The target is the CRISPR-associated endoribonuclease Cas2 from Natrialbaceae.

Target sequence: MFVLITYDVPADRTRIYRKLLRKHLEHIQYSVFHGDITAGQLVTITQEIETRLEEDDSIYIFQADVSAAVECTVLGDAAEPGRRFT

Starting nanobody, numbered sequentially rather than by an antibody scheme: QVQLQESGGGTVQPGGSLKLSCSAAPEYFSRITTIGWFRQAPGQEREFVAGIRTLTGTAYYADSVKGRFTISRDNAMNAVYLQMNSVKAEDTAVYYCAATGQLVIRKKPDPYDYWGQGTQVTVSS

Here is the predicted structure of the unmutated complex.
Amino acid sequence: MFVLITYDVPADRTRIYRKLLRKHLEHIQYSVFHGDITAGQLVTITQEIETRLEEDDSIYIFQADVSAAVECTVLGDAAEPGRRFT
Amino acid sequence: QVQLQESGGGTVQPGGSLKLSCSAAPEYFSRITTIGWFRQAPGQEREFVAGIRTLTGTAYYADSVKGRFTISRDNAMNAVYLQMNSVKAEDTAVYYCAATGQLVIRKKPDPYDYWGQGTQVTVSS
Repeated sequence: MFVLITYDVPADRTRIYRKLLRKHLEHIQYSVFHGDITAGQLVTITQEIETRLEEDDSIYIFQADVSAAVECTVLGDAAEPGRRFT
Repeated sequence: QVQLQESGGGTVQPGGSLKLSCSAAPEYFSRITTIGWFRQAPGQEREFVAGIRTLTGTAYYADSVKGRFTISRDNAMNAVYLQMNSVKAEDTAVYYCAATGQLVIRKKPDPYDYWGQGTQVTVSS
């Protein structure tokens, strides 16, 4: 399945989720990651997030059956995937 | 649209037990990420009771029901259950099943997009 994961967390906590998600997904920009994974990998990712979750953290997970169902259009001065810094 | 079916409501004595069920058609159940229960007594605002993530089985409870109510899932039956134990008069309400397809991992209450018709639970001697 294809997933896109984004997090909205306090600035001092972004490193926690960046390190977690980088193990499984490709970094697009800011706090946005995507990639093709299995259902078992999604369970693992979700459990790892829940273990580290704090009061002001929010993590959004978007799913599609295949990556071909999701189109990405880049406008403006966007960096290449995997090169965003936080 | 997701259609939710509640069942199991009725009358129960104080200190007794009751089990509520919430189900959806199989084609919708696979797209539901969180199912929860809310309740509303006459003249009161609707309040959160319990919720469960269908993917991980992680359960969440309102403080007023912790230790008395248990939410569980049965993915084979496309159903979520609310086991109500040690019920009190203040548990008397219409209980609503609610669901969302959004997967948001946070400590705040989840946004719920789909709602059942409600089932009455009455606690009386």

All structures and binding outcomes here are computed predictions, not laboratory measurements.

## Candidate 1: R53H+T56R+K107R

In the starting binder, Arg53 forms a salt bridge with target Glu50, Thr56 rests on target Thr46, and Lys107 lies against target Leu53, Glu54 and Glu55. The binder is changed by R53H+T56R+K107R, and predicted binding is impaired.

The complex cannot be modelled with confidence. Histidine is mostly uncharged and would probably give up the salt bridge, but the three mutations' effects cannot be separated.

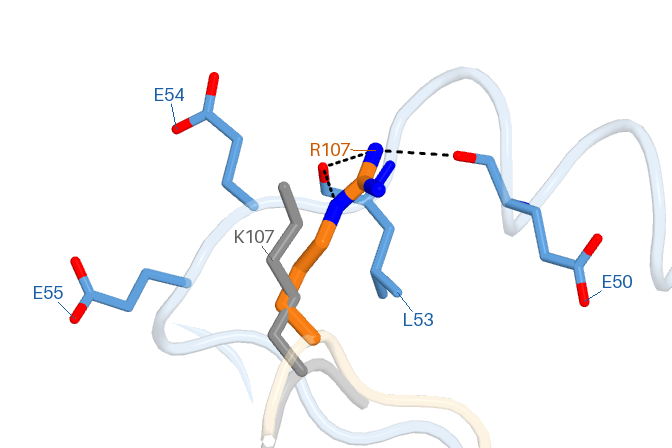
K107R beside target Glu50, Leu53, Glu54 and Glu55, with the old side chain gray, the new one orange and target residues blue. The close-ups each come from a single predicted structure, whose polar contacts are dashed; the text counts only contacts that most of the models share.

## Candidate 2: I105R

Binder Ile105, in CDR3, touches target Thr46, Ile49 and Leu53 and shares a backbone hydrogen bond with target Ile59. I105R makes predicted binding weaker.

No reliable arrangement emerges. A likely reason is that these largely nonpolar surroundings offer little compensation for burying arginine's charge.

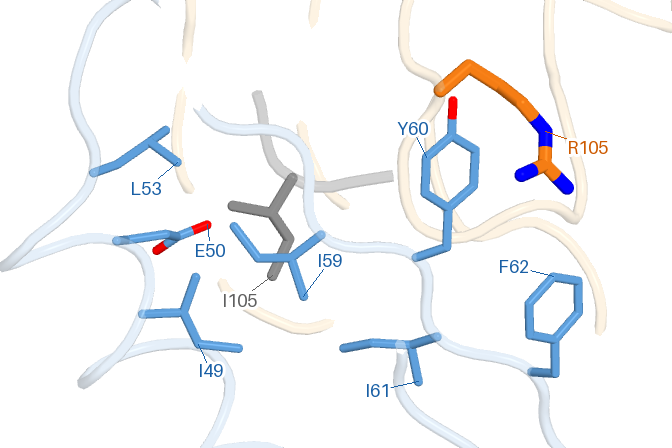
I105R laid onto the earlier design's pose, near target Ile49, Glu50, Leu53 and Ile59.

## Candidate 3: I105L

Next comes I105L, which offers target Thr46, Ile49 and Leu53 an isomer of the isoleucine they already touch. Predicted affinity improves, and this becomes the working design.

Leu105 keeps those contacts and the backbone bond to target Ile59, and also reaches target Glu50 and Ile61. Leucine branches farther from the backbone, which seems to fit the space between the target's helix and strand better.

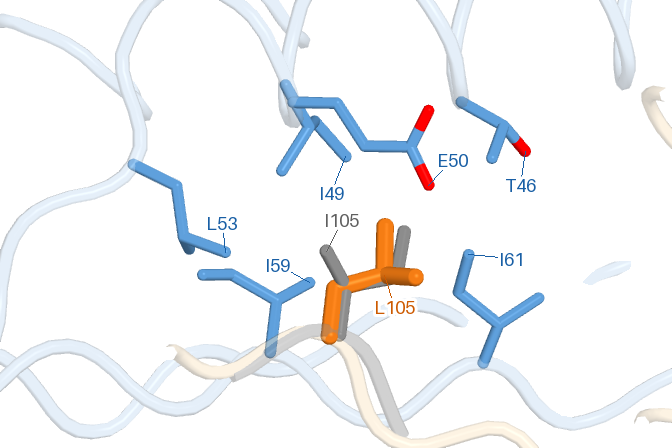
I105L among target Thr46, Ile49, Glu50, Leu53, Ile59 and Ile61.

## Candidate 4: V104P

Binder Val104 leans on target Tyr60. The V104P variant is predicted to bind far more weakly than the working design.

Its position on the target is uncertain. The residues on either side both bond to the backbone of a target strand, and proline's ring may distort the extended shape this pairing needs.

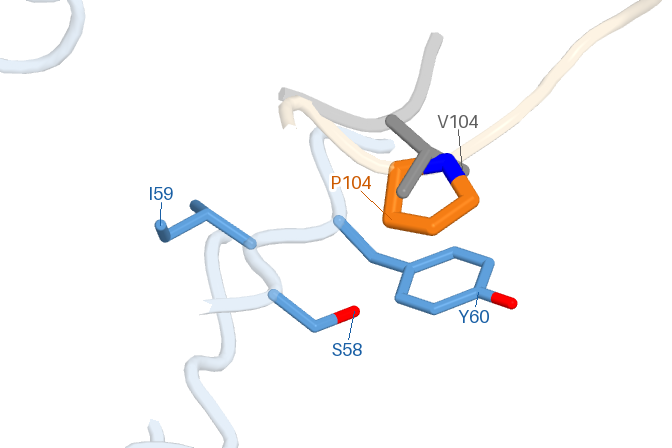
V104P beside target Ser58, Ile59 and Tyr60.

## Candidate 5: L55V+L105F

Binder Leu55, in CDR2, covers Leu42 and Val43 on the target helix, while binder Leu105 sits between that helix and the strand. With L55V+L105F, a large loss of predicted binding follows.

There is no trustworthy structure to inspect. Valine may fall short of the helix, phenylalanine may crowd its site, or both.

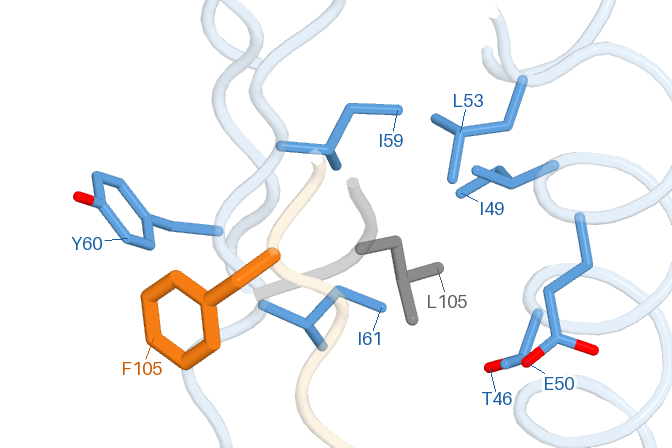
L105F with target Thr46, Ile49, Leu53, Ile59 and Ile61 around it.

## Candidate 6: L55Y+L103V+L105Y

The same two leucines change along with binder Leu103, which meets target Ile61 through both side chain and backbone. L55Y+L103V+L105Y makes predicted binding much weaker.

The binder finds no convincing placement. Tyrosine's bulk and hydroxyl could suit the nonpolar site around position 105 poorly, although either other mutation may contribute.

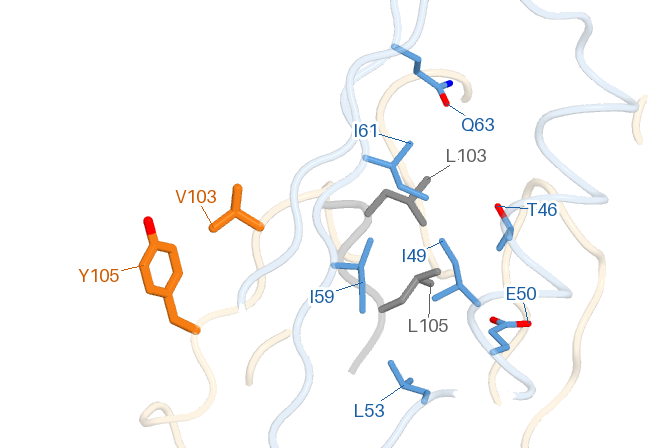
L105Y+L103V laid onto the earlier design's pose, near target Thr46, Ile49, Leu53, Ile61 and Gln63.

## Candidate 7: Y28S

Y28S removes the ring of binder Tyr28, a CDR1 residue with no lasting target contact. Predicted affinity is roughly maintained, and the working design stays as it is.

Ser28 does not engage the target either, which probably explains why so large a change in size matters so little.

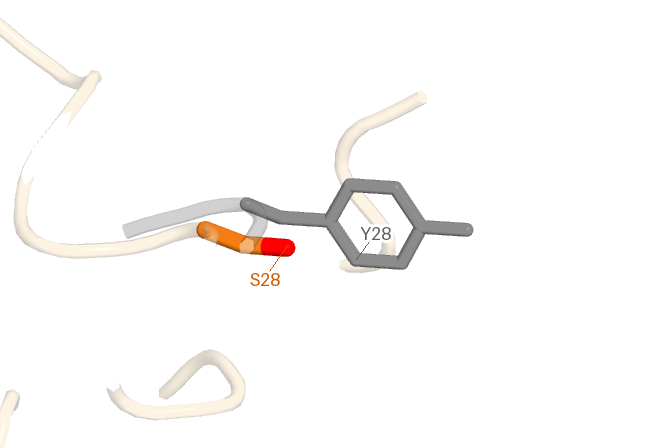
Y28S, with no target residue close enough to draw.

## Candidate 8: Q102E+L105I

Binder Gln102 has no steady partner, while Leu105 touches target Thr46, Ile49, Glu50, Leu53 and Ile61. For the Q102E+L105I variant, computed binding is weaker than that of the working design.

The new contacts cannot be read with confidence. Candidate 3 favored leucine over isoleucine here, so the reversal is a plausible cause. The effect of the added negative charge is unknown.

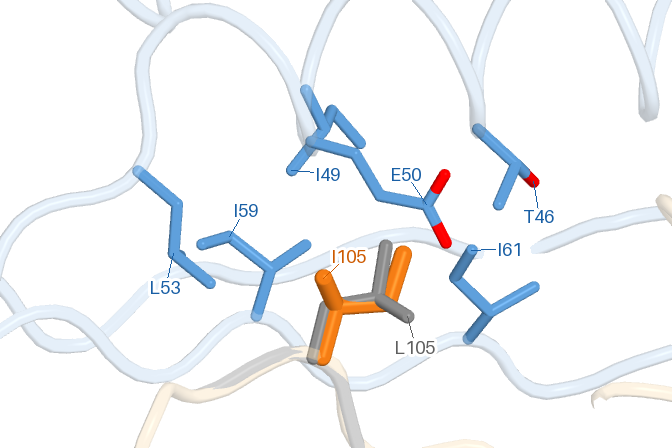
L105I among target Thr46, Ile49, Glu50, Leu53, Ile59 and Ile61.

## Candidate 9: L105G

The binder is changed by L105G, removing the side chain that lies between the target's helix and strand. What follows is a severe drop in predicted binding.

No well-defined complex results. Glycine can make backbone hydrogen bonds, but it would leave the hydrophobic site empty and may loosen the loop.

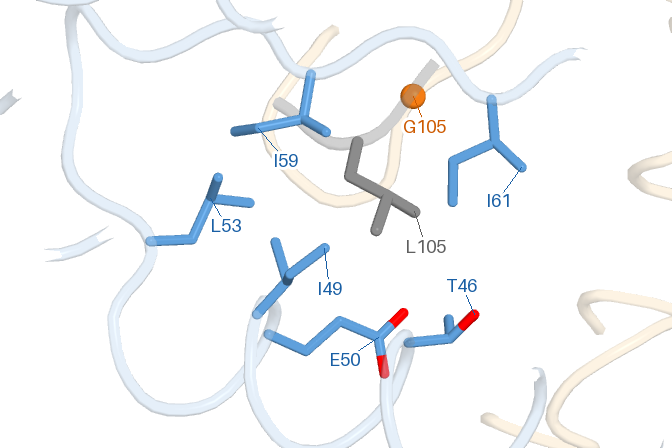
L105G laid onto the earlier design's pose, near target Thr46, Ile49, Leu53 and Ile61.

## Candidate 10: I32N+L103I

Binder Ile32 has no consistent target contact, and binder Leu103 rests on target Ile61 and bonds to its backbone. I32N+L103I leaves predicted binding about the same, and neither mutation is kept.

Asn32 now touches and hydrogen-bonds to target Thr46, while Ile103 only grazes target Ile59, Tyr60 and Ile61. A gain in one loop may offset a loss in the other.

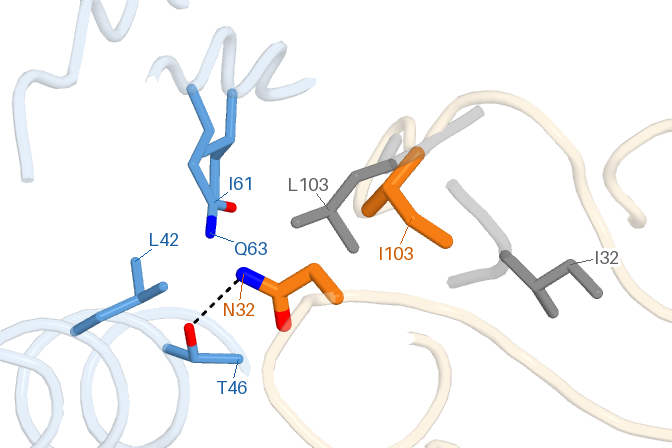
I32N+L103I with target Leu42, Thr46, Ile61 and Gln63.

## Candidate 11: V104I+D110G

V104I+D110G enlarges the binder valine lying on target Tyr60 and removes an aspartate with no stable target contact. Predicted affinity improves, and both mutations join the working design.

Ile104 still lies on Tyr60. Over in CDR2, Leu55 gains contact with target Thr46, and Thr56 touches and hydrogen-bonds to target Glu50. The larger side chain or a more flexible CDR3 may let the binder settle differently, but neither mutation can be credited alone.

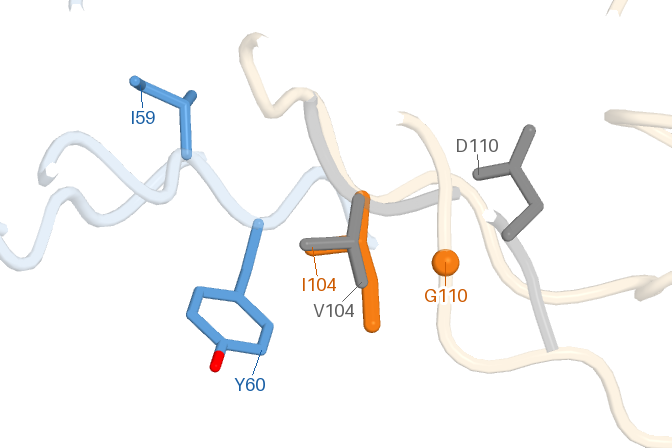
V104I+D110G with target Ile59 and Tyr60.

## Candidate 12: K107V+K108Y

Binder Lys107 runs along the target loop of Leu53, Glu54 and Glu55, and its neighbor Lys108 just brushes Glu55. The K107V+K108Y variant's predicted binding is far weaker than the working design's.

Its docking is unresolved. Removing two positive charges beside an acidic loop probably costs electrostatic attraction, though either replacement could also fit badly.

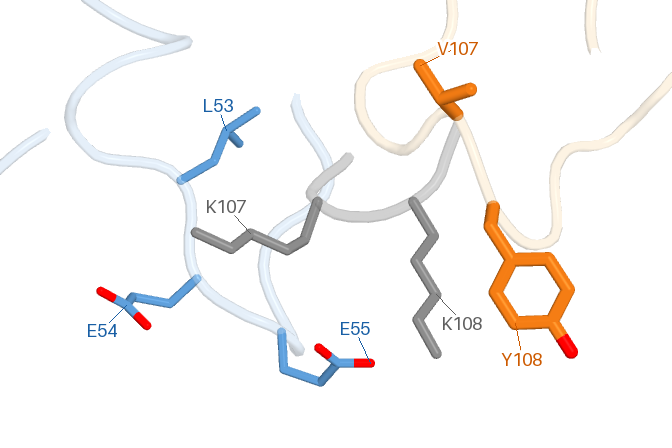
K107V+K108Y laid onto the earlier design's pose, beside target Leu53, Glu54 and Glu55.

## Candidate 13: L103I

This time L103I alone changes the binder leucine paired with target Ile61. The predicted result is impaired binding.

Ile103 keeps both the backbone bond and the side-chain contact with Ile61, and adds target Gln63. These contacts do not explain the loss, a reminder that touching more residues need not help.

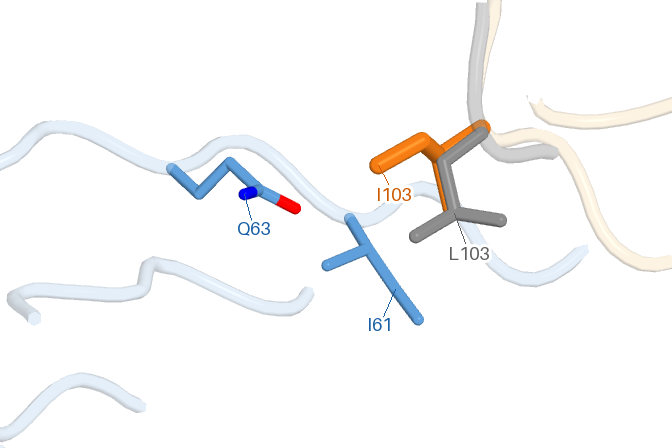
L103I beside target Ile61 and Gln63.

## Candidate 14: L103W+I104Y

Binder Leu103 and Ile104 sit against target Ile61 and Tyr60, respectively. L103W+I104Y makes modelled binding much weaker.

Both aromatic residues keep their partners, and the losses appear in CDR2. Arg53 loses its salt bridge to target Glu50, Leu55 leaves target Leu42, and Thr56 leaves target Thr46. One or both bulky rings may shift the binder away from the helix.

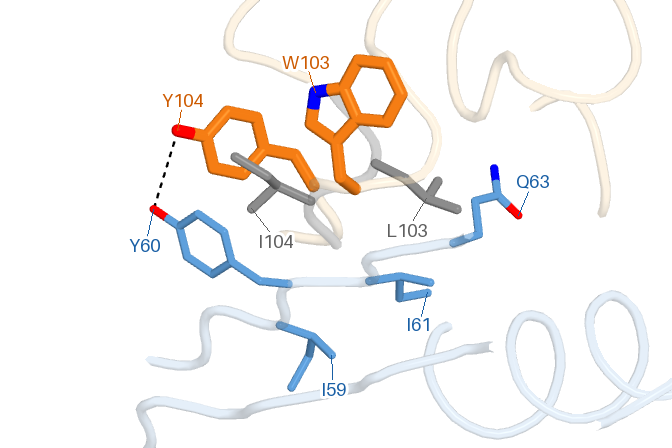
L103W+I104Y with target Ile59, Tyr60, Ile61 and Gln63.

## Candidate 15: L103F

L103F puts a phenyl ring where binder Leu103 meets target Ile61. Predicted affinity improves, and the mutation is carried forward.

Phe103 preserves the packing and backbone bond with Ile61 while extending to Leu42 and Thr46 on the target helix. Binder Lys108 also gains a salt bridge with target Glu55. The ring appears well sized to span strand and helix, something tryptophan does not do in candidate 14.

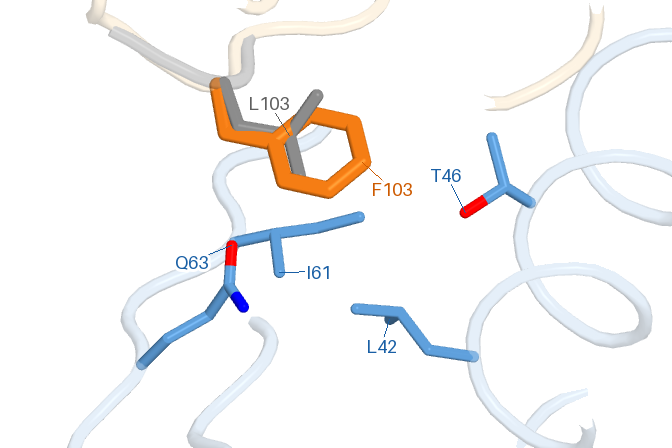
L103F among target Leu42, Thr46, Ile61 and Gln63.

## Candidate 16: L55I

Binder Leu55 now covers target Leu42, Val43 and Thr46. The L55I variant is expected to bind far more weakly than the working design.

Ile55 retains Val43 and Thr46 but misses Leu42. In CDR3, Leu105 loses target Leu53, and Arg106 no longer rests against target Ser58. Branching closer to the backbone may alter how the whole binder sits.

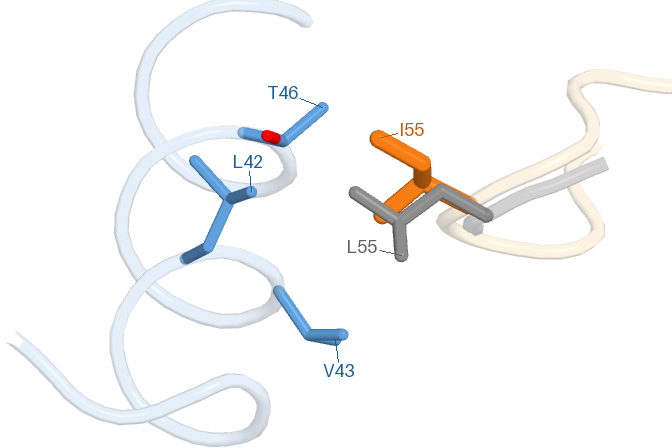
L55I beside target Leu42, Val43 and Thr46.

## Candidate 17: Y60N+F103L

The binder's own Tyr60 lightly contacts target Glu50, while Phe103 spans target Leu42, Thr46 and Ile61. The binder is changed by Y60N+F103L, and predicted binding declines.

Asn60 has no steady partner, and Leu103 holds only Ile61. Elsewhere, Arg53 loses its packing against target Glu50, Leu105 its contact with target Leu53, and Arg106 its hydrogen bond to target Ser58. Undoing candidate 15 probably accounts for at least part of the decline.

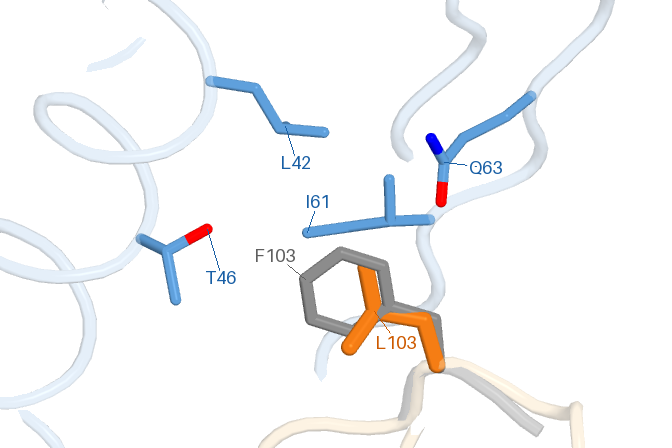
F103L with target Leu42, Thr46, Ile61 and Gln63.

## Candidate 18: R53G

Binder Arg53 lies against target Glu50 and pairs with its charge. R53G makes predicted binding far weaker.

Gly53 has no lasting hold on the target, and binder Leu105 loses target Leu53. This single mutation suggests that the salt bridge is an important anchor, although lost packing and glycine's flexibility may also count.

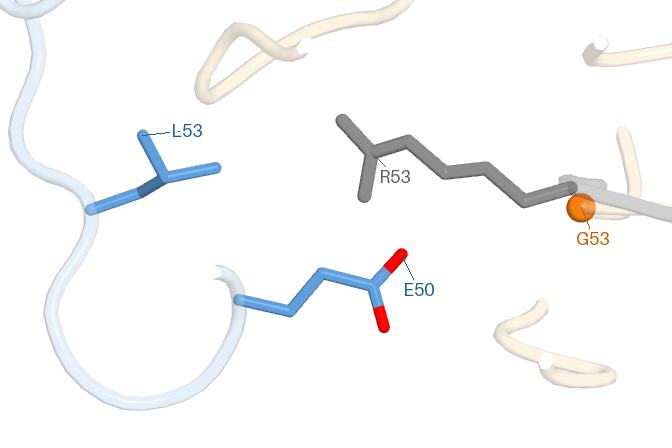
R53G near target Glu50 and Leu53.

## Candidate 19: T34A+G101L+P109L

T34A+G101L+P109L changes binder Thr34 in CDR1 and Gly101 and Pro109 in CDR3, none of which steadily touches the target. Predicted affinity improves, and all three enter the working design.

The new residues make no steady target contacts either, and binder Lys108 loses its salt bridge to target Glu55, so the contacts do not explain the gain. A change in loop shape or internal packing is possible.

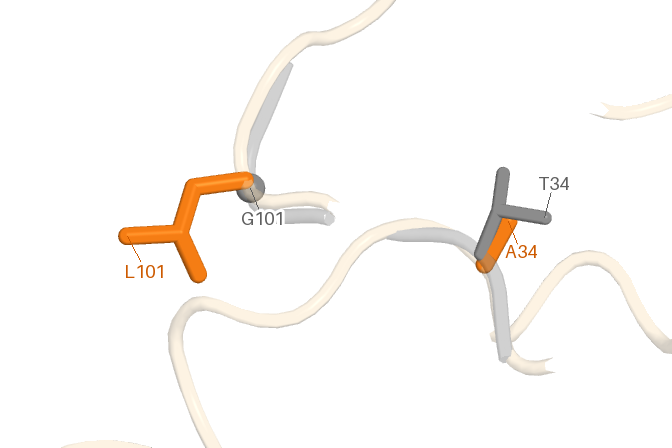
T34A+G101L, with no target residue close enough to draw.

## What the predictions favor

Candidate 19 is the best design overall, with far better predicted binding than the start. It carries T34A+G101L+L103F+V104I+I105L+P109L+D110G, and its interface is modelled with confidence.

Final sequence: QVQLQESGGGTVQPGGSLKLSCSAAPEYFSRITAIGWFRQAPGQEREFVAGIRTLTGTAYYADSVKGRFTISRDNAMNAVYLQMNSVKAEDTAVYYCAATLQFILRKKLGPYDYWGQGTQVTVSS

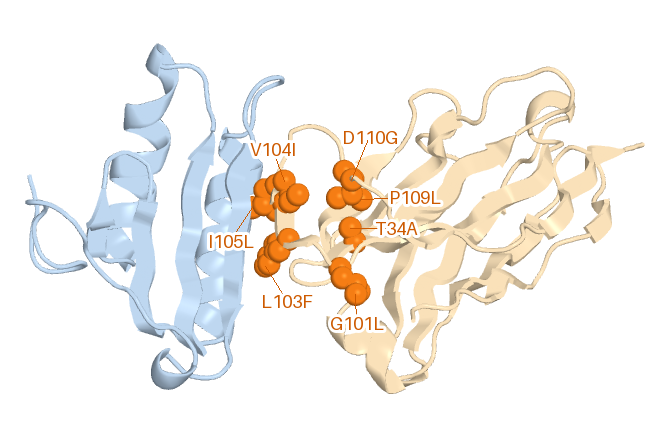
The whole final complex, with the target pale blue, the binder pale orange and side chains that differ from the start as orange spheres.

The predictions favor a CDR3 that pairs with the target's strand and fills the hydrophobic space beside its helix. Binder positions 103 and 105 do both, bonding to the backbones of target Ile61 and Ile59. Phenylalanine does best at 103, where it reaches target Leu42 and Thr46. Leucine does best at 105, among target Thr46, Ile49, Leu53 and Ile61. Between them, an aliphatic residue such as isoleucine suits target Tyr60.

In CDR2, the favored arrangement puts Leu55 over target Leu42, Val43 and Thr46, and surrounds target Glu50 with a salt bridge from Arg53 and hydrogen bonds from Thr56 and Thr58. Farther along CDR3, Arg106 hydrogen-bonds to target Ser58 and Tyr60, and Lys107 lies against target Glu54 and Glu55, where keeping positive charge appears useful.

The predictions disfavor proline at binder position 104, arginine or glycine at 105, and glycine at 53. Aromatics at 105, the Trp103 and Tyr104 pair, and replacement of Lys107 and Lys108 also fare poorly, though only tested in combinations. Even isomers deserve care: at positions 55, 103 and 105, isoleucine gives weaker predicted binding than leucine when it is the only difference.